Side-chain swaps in an antibody Fv against an archaeal phosphopantetheine adenylyltransferase

Target sequence: MRICVGGTFSPLHRGHKALLDAAFSWGDEVFIGLTTDRFASESRAERVEPYTIRRQELERYLKGRYKKPYRIIPIDDPTGGGAVFSEELDGIVVSKETYETARWINKERLKRGVKPLEILVIDMVPSEIGEPIRGRLIRRGIMDVEGRVIKD

Starting Fv: VH: EVQLVESGGGVVQPGGSLRLSCVASGFTFSSNSMNWVRQAPGKGLEWVAFVLPGGIAKYYAESVRGRFTISRDDSKNTVFLQMDSLRPEDTAIYYCAKNKERKRGTPGRGVLDHWGQGTLVTVSS VL: QSALTQPASVSGSPGQSITISCTGTSSDVGAYNYVSWYRQHPGEAPKAIIFDANKRPSGISNRFSGSKFGNTASLTISGLQAEDEADYYCAALTIDNQLLFGGGTKVTVL

Modelled complex:
Amino acid sequence: MRICVGGTFSPLHRGHKALLDAAFSWGDEVFIGLTTDRFASESRAERVEPYTIRRQELERYLKGRYKKPYRIIPIDDPTGGGAVFSEELDGIVVSKETYETARWINKERLKRGVKPLEILVIDMVPSEIGEPIRGRLIRRGIMDVEGRVIKD
Amino acid sequence: EVQLVESGGGVVQPGGSLRLSCVASGFTFSSNSMNWVRQAPGKGLEWVAFVLPGGIAKYYAESVRGRFTISRDDSKNTVFLQMDSLRPEDTAIYYCAKNKERKRGTPGRGVLDHWGQGTLVTVSS
Amino acid sequence: QSALTQPASVSGSPGQSITISCTGTSSDVGAYNYVSWYRQHPGEAPKAIIFDANKRPSGISNRFSGSKFGNTASLTISGLQAEDEADYYCAALTIDNQLLFGGGTKVTVL
């Protein structure tokens, strides 16, 4: 099975790792859409690390943890320039926050006569305070990548 | 031998709550997805809920979303169904069922290859 | 959100073949190859007999075969025997992550 997953993956936190674990457990090959700097910046007030740094950190994590083949593809929009409509894809891993995007992708695939993706929706990973781990909270210094509260 | 044993059924009034349990044995519980499926008296099968290994993904039938919560305790080989705001139409035998394949992505992939004998839930005034 | 469509009943004589249809839409039976069939004897839990449209679980007789074309799945029972008298349900994964059962078919052996 060929499984796709997408995101900014920076800082790489437990929530991202849960998505990747699900994708690599489920798939035989994983396609990872990594947001370009332009796309990552359009929806965020905070600066994110440059694409080249984010890719390098992600590659280091993937090589140290998974043995299955993968590809990292830069994406400038939620569809990856139409990559999510490829007939070669079998499934997608999303969080509850991104589930509606995956449903929209399947409606568009059906309109185009392409088989729908199987959608795995995983729960958001809670932090130490119970709130979901999010990159913006980490960038603001509220919590670390494991969801632990940062003290002075 | 695979065994699934449901418990916690009974008679409750509308608006009441029940918690069902299903204790599993004879397979690697922590590697398998688990389901609840119900059957109203004299009626067909209706899927209710699904939980992936580790509890990382949970799916619900639209008829129970927001009222029922599936969970699992892999250390006790047990899957649960918390049923709140019960209605007369929830009256059914509730089956616990496991997926055949390990590391499942969705409730429909593969098959529900082992089922318990069910526990009866009656919602009546 | 309606149940998949199955005939209410099908009958046959011992030794004959019967076929049960399971009709859905492009959003369920037609969406994926994840179609399964279950047999239920009176007073018993269901038992899986077909998965992935045409595969049999271990221990299921090769008299049971499944197929799927478009939005319709079919279960065929060849060499009909008395113990085949039961209720039969199809199930399919929907594009909305629902597992949708058919209404069931009562098989009678004459």

The site centers on the target strand running from E118 to I122, flanked by loop residues P116, L117 and D123. Helices nearby contribute A22, S25 and W26, along with Y99, R103, N106 and L110. Antibody residues are labeled VH or VL and numbered sequentially along each chain; unlabeled residues belong to the target. Nothing here comes from experiment: both the structures and the effects on binding are computed.

1. The starting Fv is the running best, and the first swaps are VH I56K/Y59V, in CDR-H2. VH I56 makes a backbone-to-backbone hydrogen bond with D123, while VH Y59 rests on V121 and bonds to its backbone. The variant shows a loss in predicted affinity and cannot be placed reliably on the target. Valine lacks tyrosine's reach and hydroxyl, but either swap could be responsible.

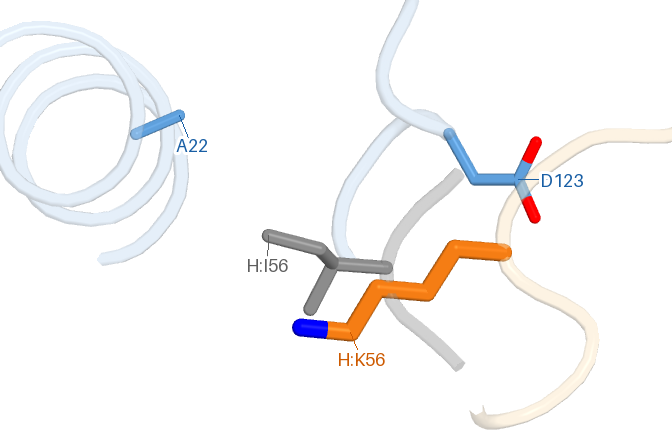
VH I56K near A22 and D123, with the old side chain in gray, the new one in orange and target residues in blue. In every panel, a dashed line is a polar contact in that particular model; some don't hold up in repeat predictions, and the text doesn't count them.

2. In VH T106S/VL D96E, the threonine being replaced packs against E118 and hydrogen-bonds to it, and the aspartate forms a salt bridge with R103. Next to the running best, this variant is predicted to bind far worse. Its pose is uncertain. Both swaps preserve the functional group, which suggests that shape or length matters in at least one place.

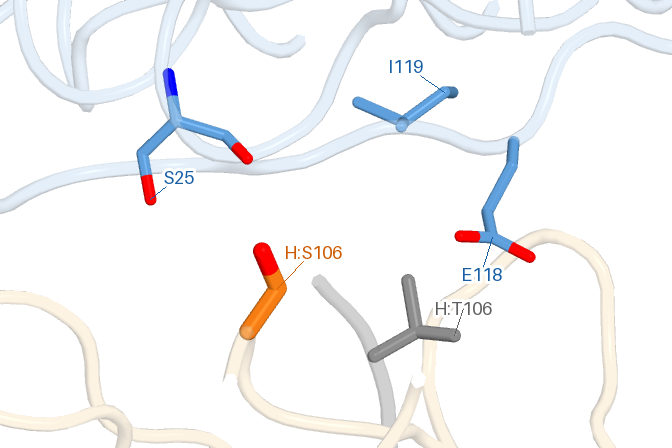
VH T106S overlaid on the earlier design's pose, with S25, E118 and I119.

3. VH I56V alone shortens the residue whose backbone bonds to D123. The predicted outcome for binding is a decline, with no dependable pose. Valine could make the same backbone bond, so that contact does not explain the result.

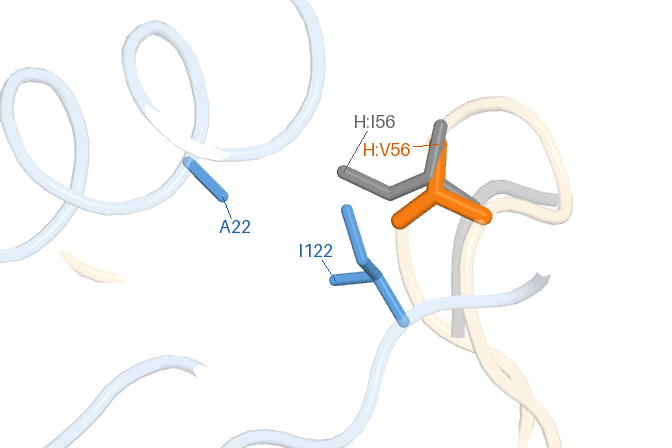
VH I56V overlaid on the earlier design's pose, with A22 and I122.

4. VL Y32I/N97L changes CDR-L1 and CDR-L3. VL Y32 lies across P116, L117 and E118 and bonds to the L117 backbone; VL N97 bonds to the I119 backbone. The computed verdict is strongly detrimental, and no trustworthy pose emerges. Neither new side chain can hydrogen-bond, so the target's backbone may be left without partners.

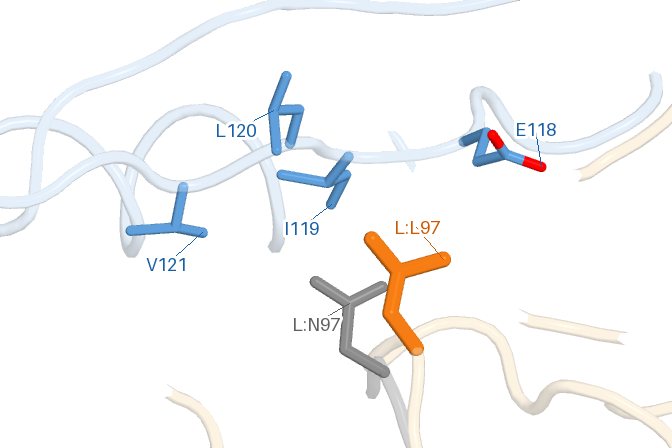
VL N97L overlaid on the earlier design's pose, with E118, I119, L120 and V121.

5. VH Y59S/L112F replaces the tyrosine on V121 and a CDR-H3 leucine with no stable target contact. Predicted affinity rises, and this becomes the running best. Neither new residue holds the target, but the interface shifts: VH I56 trades its D123 bond for packing on A22, and VH R102 meets M1 and bonds to the W26 backbone. The benefit seems indirect and cannot be assigned to either swap.

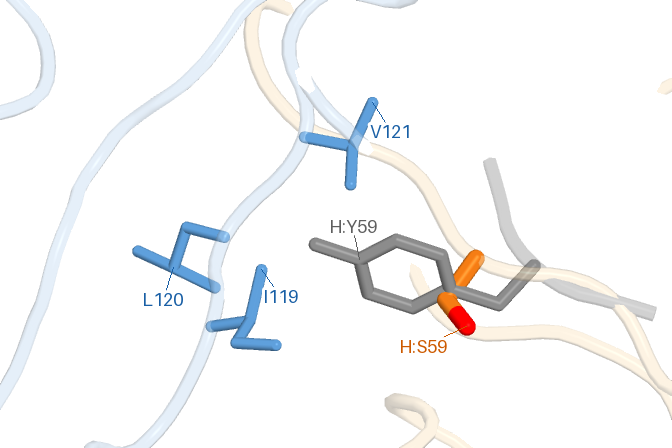
VH Y59S with I119, L120 and V121.

6. VH T106E puts an acid where threonine now only grazes S25 and W26. The variant is expected to bind worse than the running best, and its placement is unclear. A negative charge may sit poorly near D28, though that is conjecture without a pose.

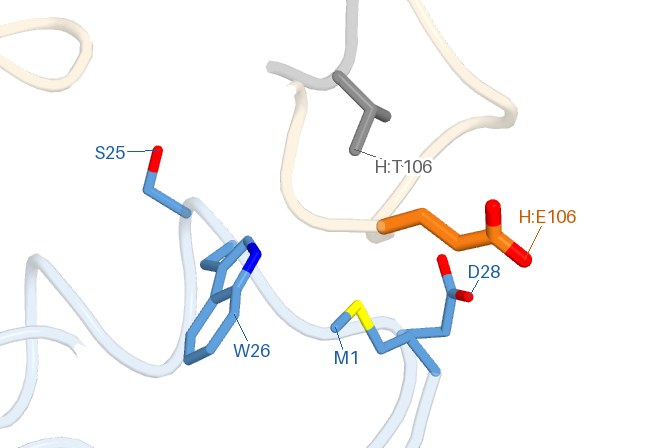
VH T106E overlaid on the earlier design's pose, with M1, S25, W26 and D28.

7. VL Y32I/I95L alters the tyrosine covering P116 to E118 and an isoleucine nestled against N106, L110 and P116. The result is a steep decline in predicted binding, without a reliable pose. Both old residues touch P116, so the pair may spoil the fit around that proline.

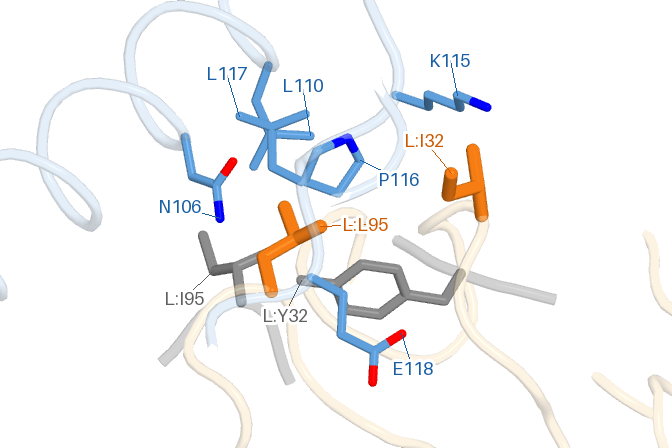
VL I95L and VL Y32I overlaid on the earlier design's pose, with N106, L110, K115, P116, L117 and E118.

8. VH T106S/VL Y32I combines the threonine brushing S25 and W26 with the tyrosine bonded to L117. The modelled effect is highly detrimental, and the pose is again unresolved. VL Y32I has now accompanied large losses with three different partners, which casts suspicion on it without isolating it.

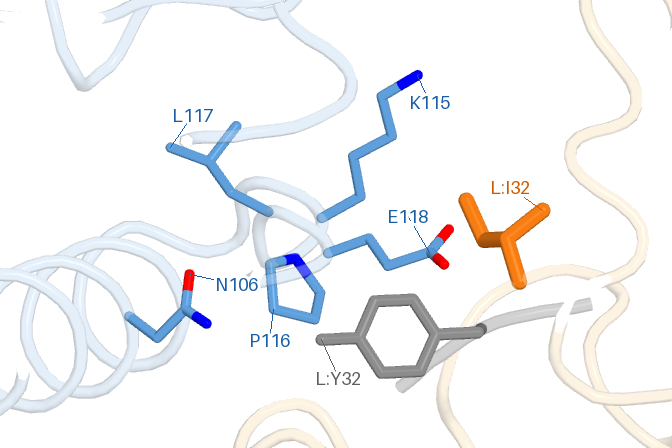
VL Y32I overlaid on the earlier design's pose, with N106, K115, P116, L117 and E118.

9. VH S59Y/P107L restores tyrosine in place of a serine with no lasting contact, and replaces a CDR-H3 proline that skims S25 and W26. Predicted affinity gains greatly, making this the running best. VH Y59 recovers its hold on V121, VH L107 packs against W26 and L120, and VH R104 forms a salt bridge with D28. The A22 and VH R102 contacts from step 5 disappear. Leucine plausibly suits this hydrophobic patch, although the returning tyrosine may share the credit.

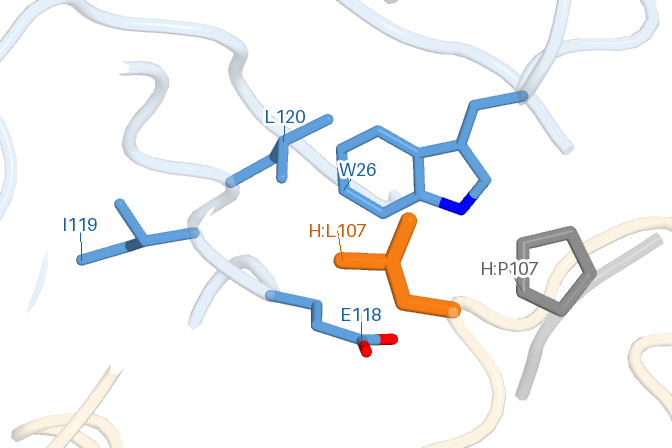
VH P107L with W26, E118, I119 and L120, the old binder overlaid on the new pose.

10. VH L107P/VL Y32F reverts the leucine on W26 and L120 and removes the hydroxyl from the tyrosine bonded to L117. Compared with the running best, predicted binding is weaker. Proline keeps L120 but misses W26, phenylalanine keeps the packing but not the hydrogen bond, and VH R104 leaves D28. Any of these losses could contribute.

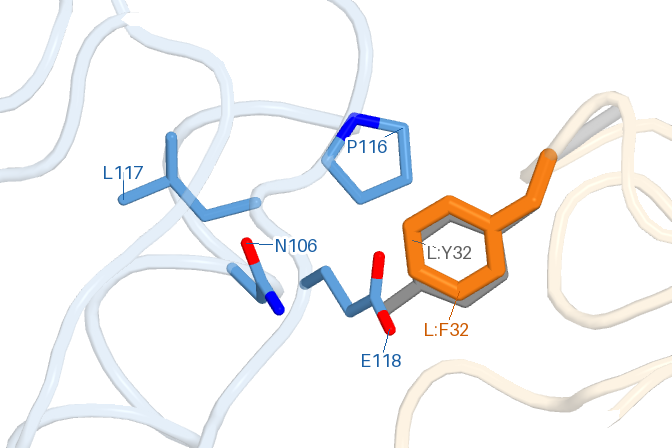
VL Y32F with N106, P116, L117 and E118.

11. VH N99G removes a side chain at the base of CDR-H3 that has no steady hold on the target. The predicted outcome is an improvement, and the swap is carried into the running best. Glycine makes no contact either, yet VH G105 now bonds backbone to backbone with W26, and VH R109 gains a salt bridge to E118 and a bond to the I119 backbone. Extra room or flexibility probably lets the loop settle differently.

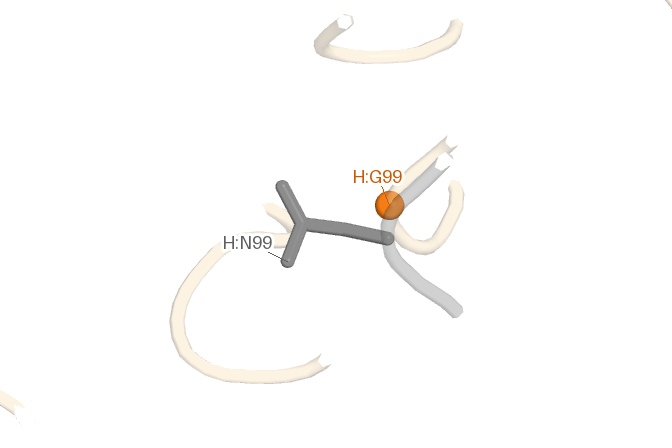
VH N99G, with no target residue close enough to be drawn.

12. VL Y32W/I95L revisits the tyrosine spanning P116 to E118 and the isoleucine, which now rests only on P116. The computed verdict is severely detrimental. Leucine keeps P116, and tryptophan keeps P116 and E118 but loses L117 altogether. VH R104 stops packing on D28, and a backbone bond from VL D96 to Y99 goes. Like isoleucine and phenylalanine, tryptophan lacks tyrosine's hydroxyl, a possible common cause, though VL I95L may also contribute.

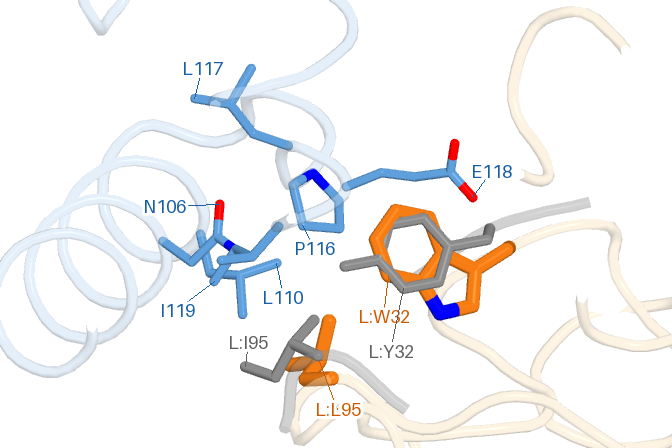
VL Y32W and VL I95L with N106, L110, P116, L117, E118 and I119.

13. VH L52N makes a polar residue of a CDR-H2 leucine that only lightly touches L120. Predicted affinity falls sharply. Asparagine finds no stable partner, and although VH I56 picks up I122, the VH G105 bond, the VH R109 salt bridge and the VH R104 packing all vanish. The leucine may support CDR-H3, which would explain why so faint a contact matters so much.

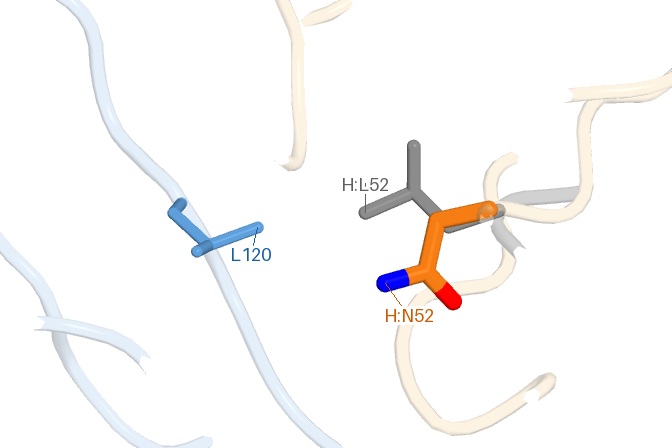
VH L52N with L120.

14. VL S26R lengthens a CDR-L1 serine that just reaches L110. The variant is predicted to bind about as well as the running best, which stays in place. Arginine packs on L110 and bonds to its backbone, but at this rim of the site the cost of ordering a flexible side chain may cancel the benefit.

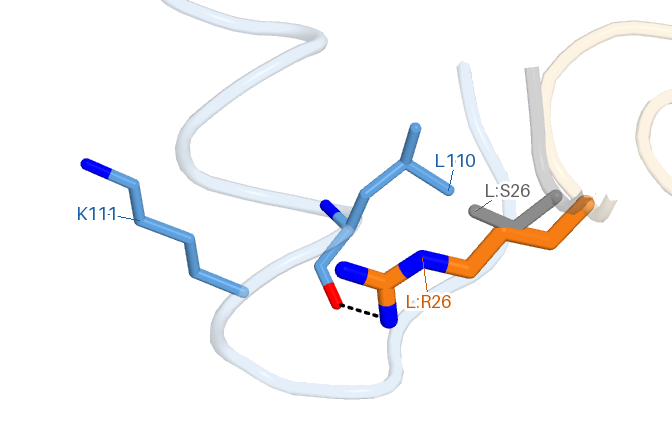
VL S26R with L110 and K111.

15. VH G105S/R109L changes the glycine bonded to W26 and the arginine that engages E118 and the I119 backbone. The outcome is a decline in modelled binding. Serine merely brushes M1 and W26, leucine holds nothing, and VH R104 no longer packs on D28, while VL I95 gains L110. Losing the polar links probably outweighs that added packing.

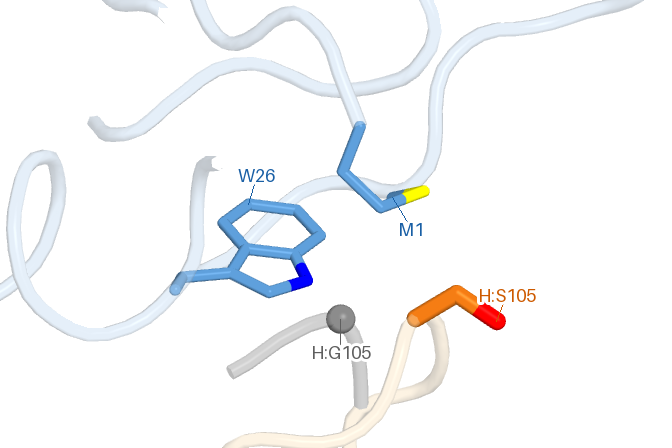
VH G105S with M1 and W26.

16. VH R109L by itself replaces the arginine on E118 and I119. The prediction rates it detrimental. Leucine again makes no lasting contact, and the VH G105 bond to W26 breaks even with glycine retained; VH Y59 gains a bond to the I119 backbone. Arginine thus appears both to complement the target's charge and to steady its own loop.

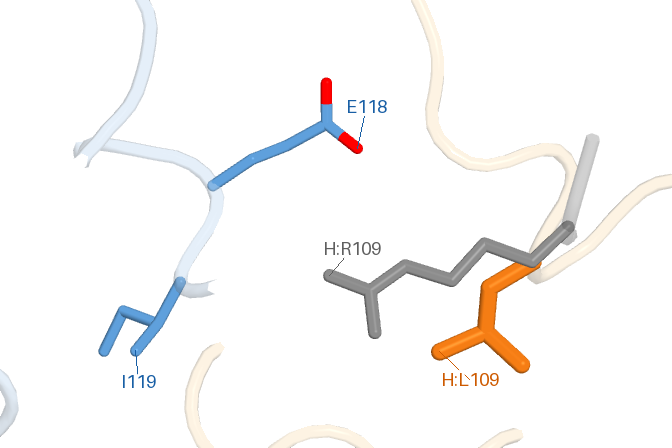
VH R109L with E118 and I119.

17. VH T106I/VL N97S replaces the threonine grazing W26 and the asparagine bonded to the I119 backbone. Predicted affinity drops steeply. Yet isoleucine packs on S25 and W26 and serine keeps the I119 bond, so the contacts offer no explanation.

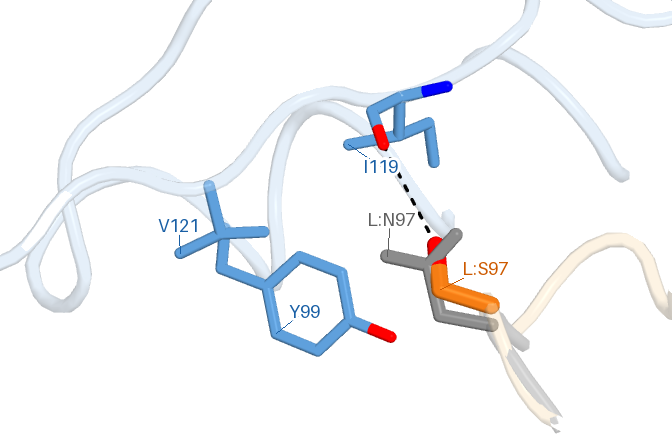
VL N97S with Y99, I119 and V121.

The best design overall comes from step 11. It carries VH N99G/P107L/L112F with VL unchanged, has a confidently modelled interface, and is predicted to bind far better than the starting Fv.

Final Fv: VH: EVQLVESGGGVVQPGGSLRLSCVASGFTFSSNSMNWVRQAPGKGLEWVAFVLPGGIAKYYAESVRGRFTISRDDSKNTVFLQMDSLRPEDTAIYYCAKGKERKRGTLGRGVFDHWGQGTLVTVSS VL: QSALTQPASVSGSPGQSITISCTGTSSDVGAYNYVSWYRQHPGEAPKAIIFDANKRPSGISNRFSGSKFGNTASLTISGLQAEDEADYYCAALTIDNQLLFGGGTKVTVL

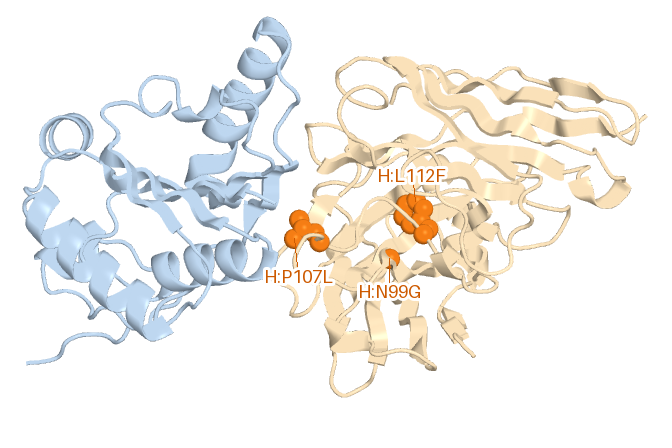
The final complex, with the target in pale blue, the binder in pale orange and the side chains that differ from the start as orange spheres.

The predictions favor a binder that hydrogen-bonds along the target backbone from L117 to D123. Tyrosines at VL 32 and VH 59 do this while also packing, supported by VL N97 and the backbone of VH I56. VL Y34 bonds to E118, and VL I95 covers P116. Charges should be complementary: arginine at VH 109 for E118, arginine at VH 104 for D28 despite nearby K68, and aspartate at VL 96 for R103. The patch formed by W26 and L120 suits leucine at VH 107, with the backbone of VH G105 bonding to W26.

The models also favor residues that seem to shape CDR-H3: glycine at VH 99 and leucine at VH 52. VH F112 is retained but never tested alone. They argue against a polar residue at VH 52, leucine at VH 109, valine at VH 56 and glutamate at VH 106. Every variant replacing VL Y32 also fares worse, though always alongside another swap. Extra contacts alone, as at L110, are no guarantee of better predicted binding.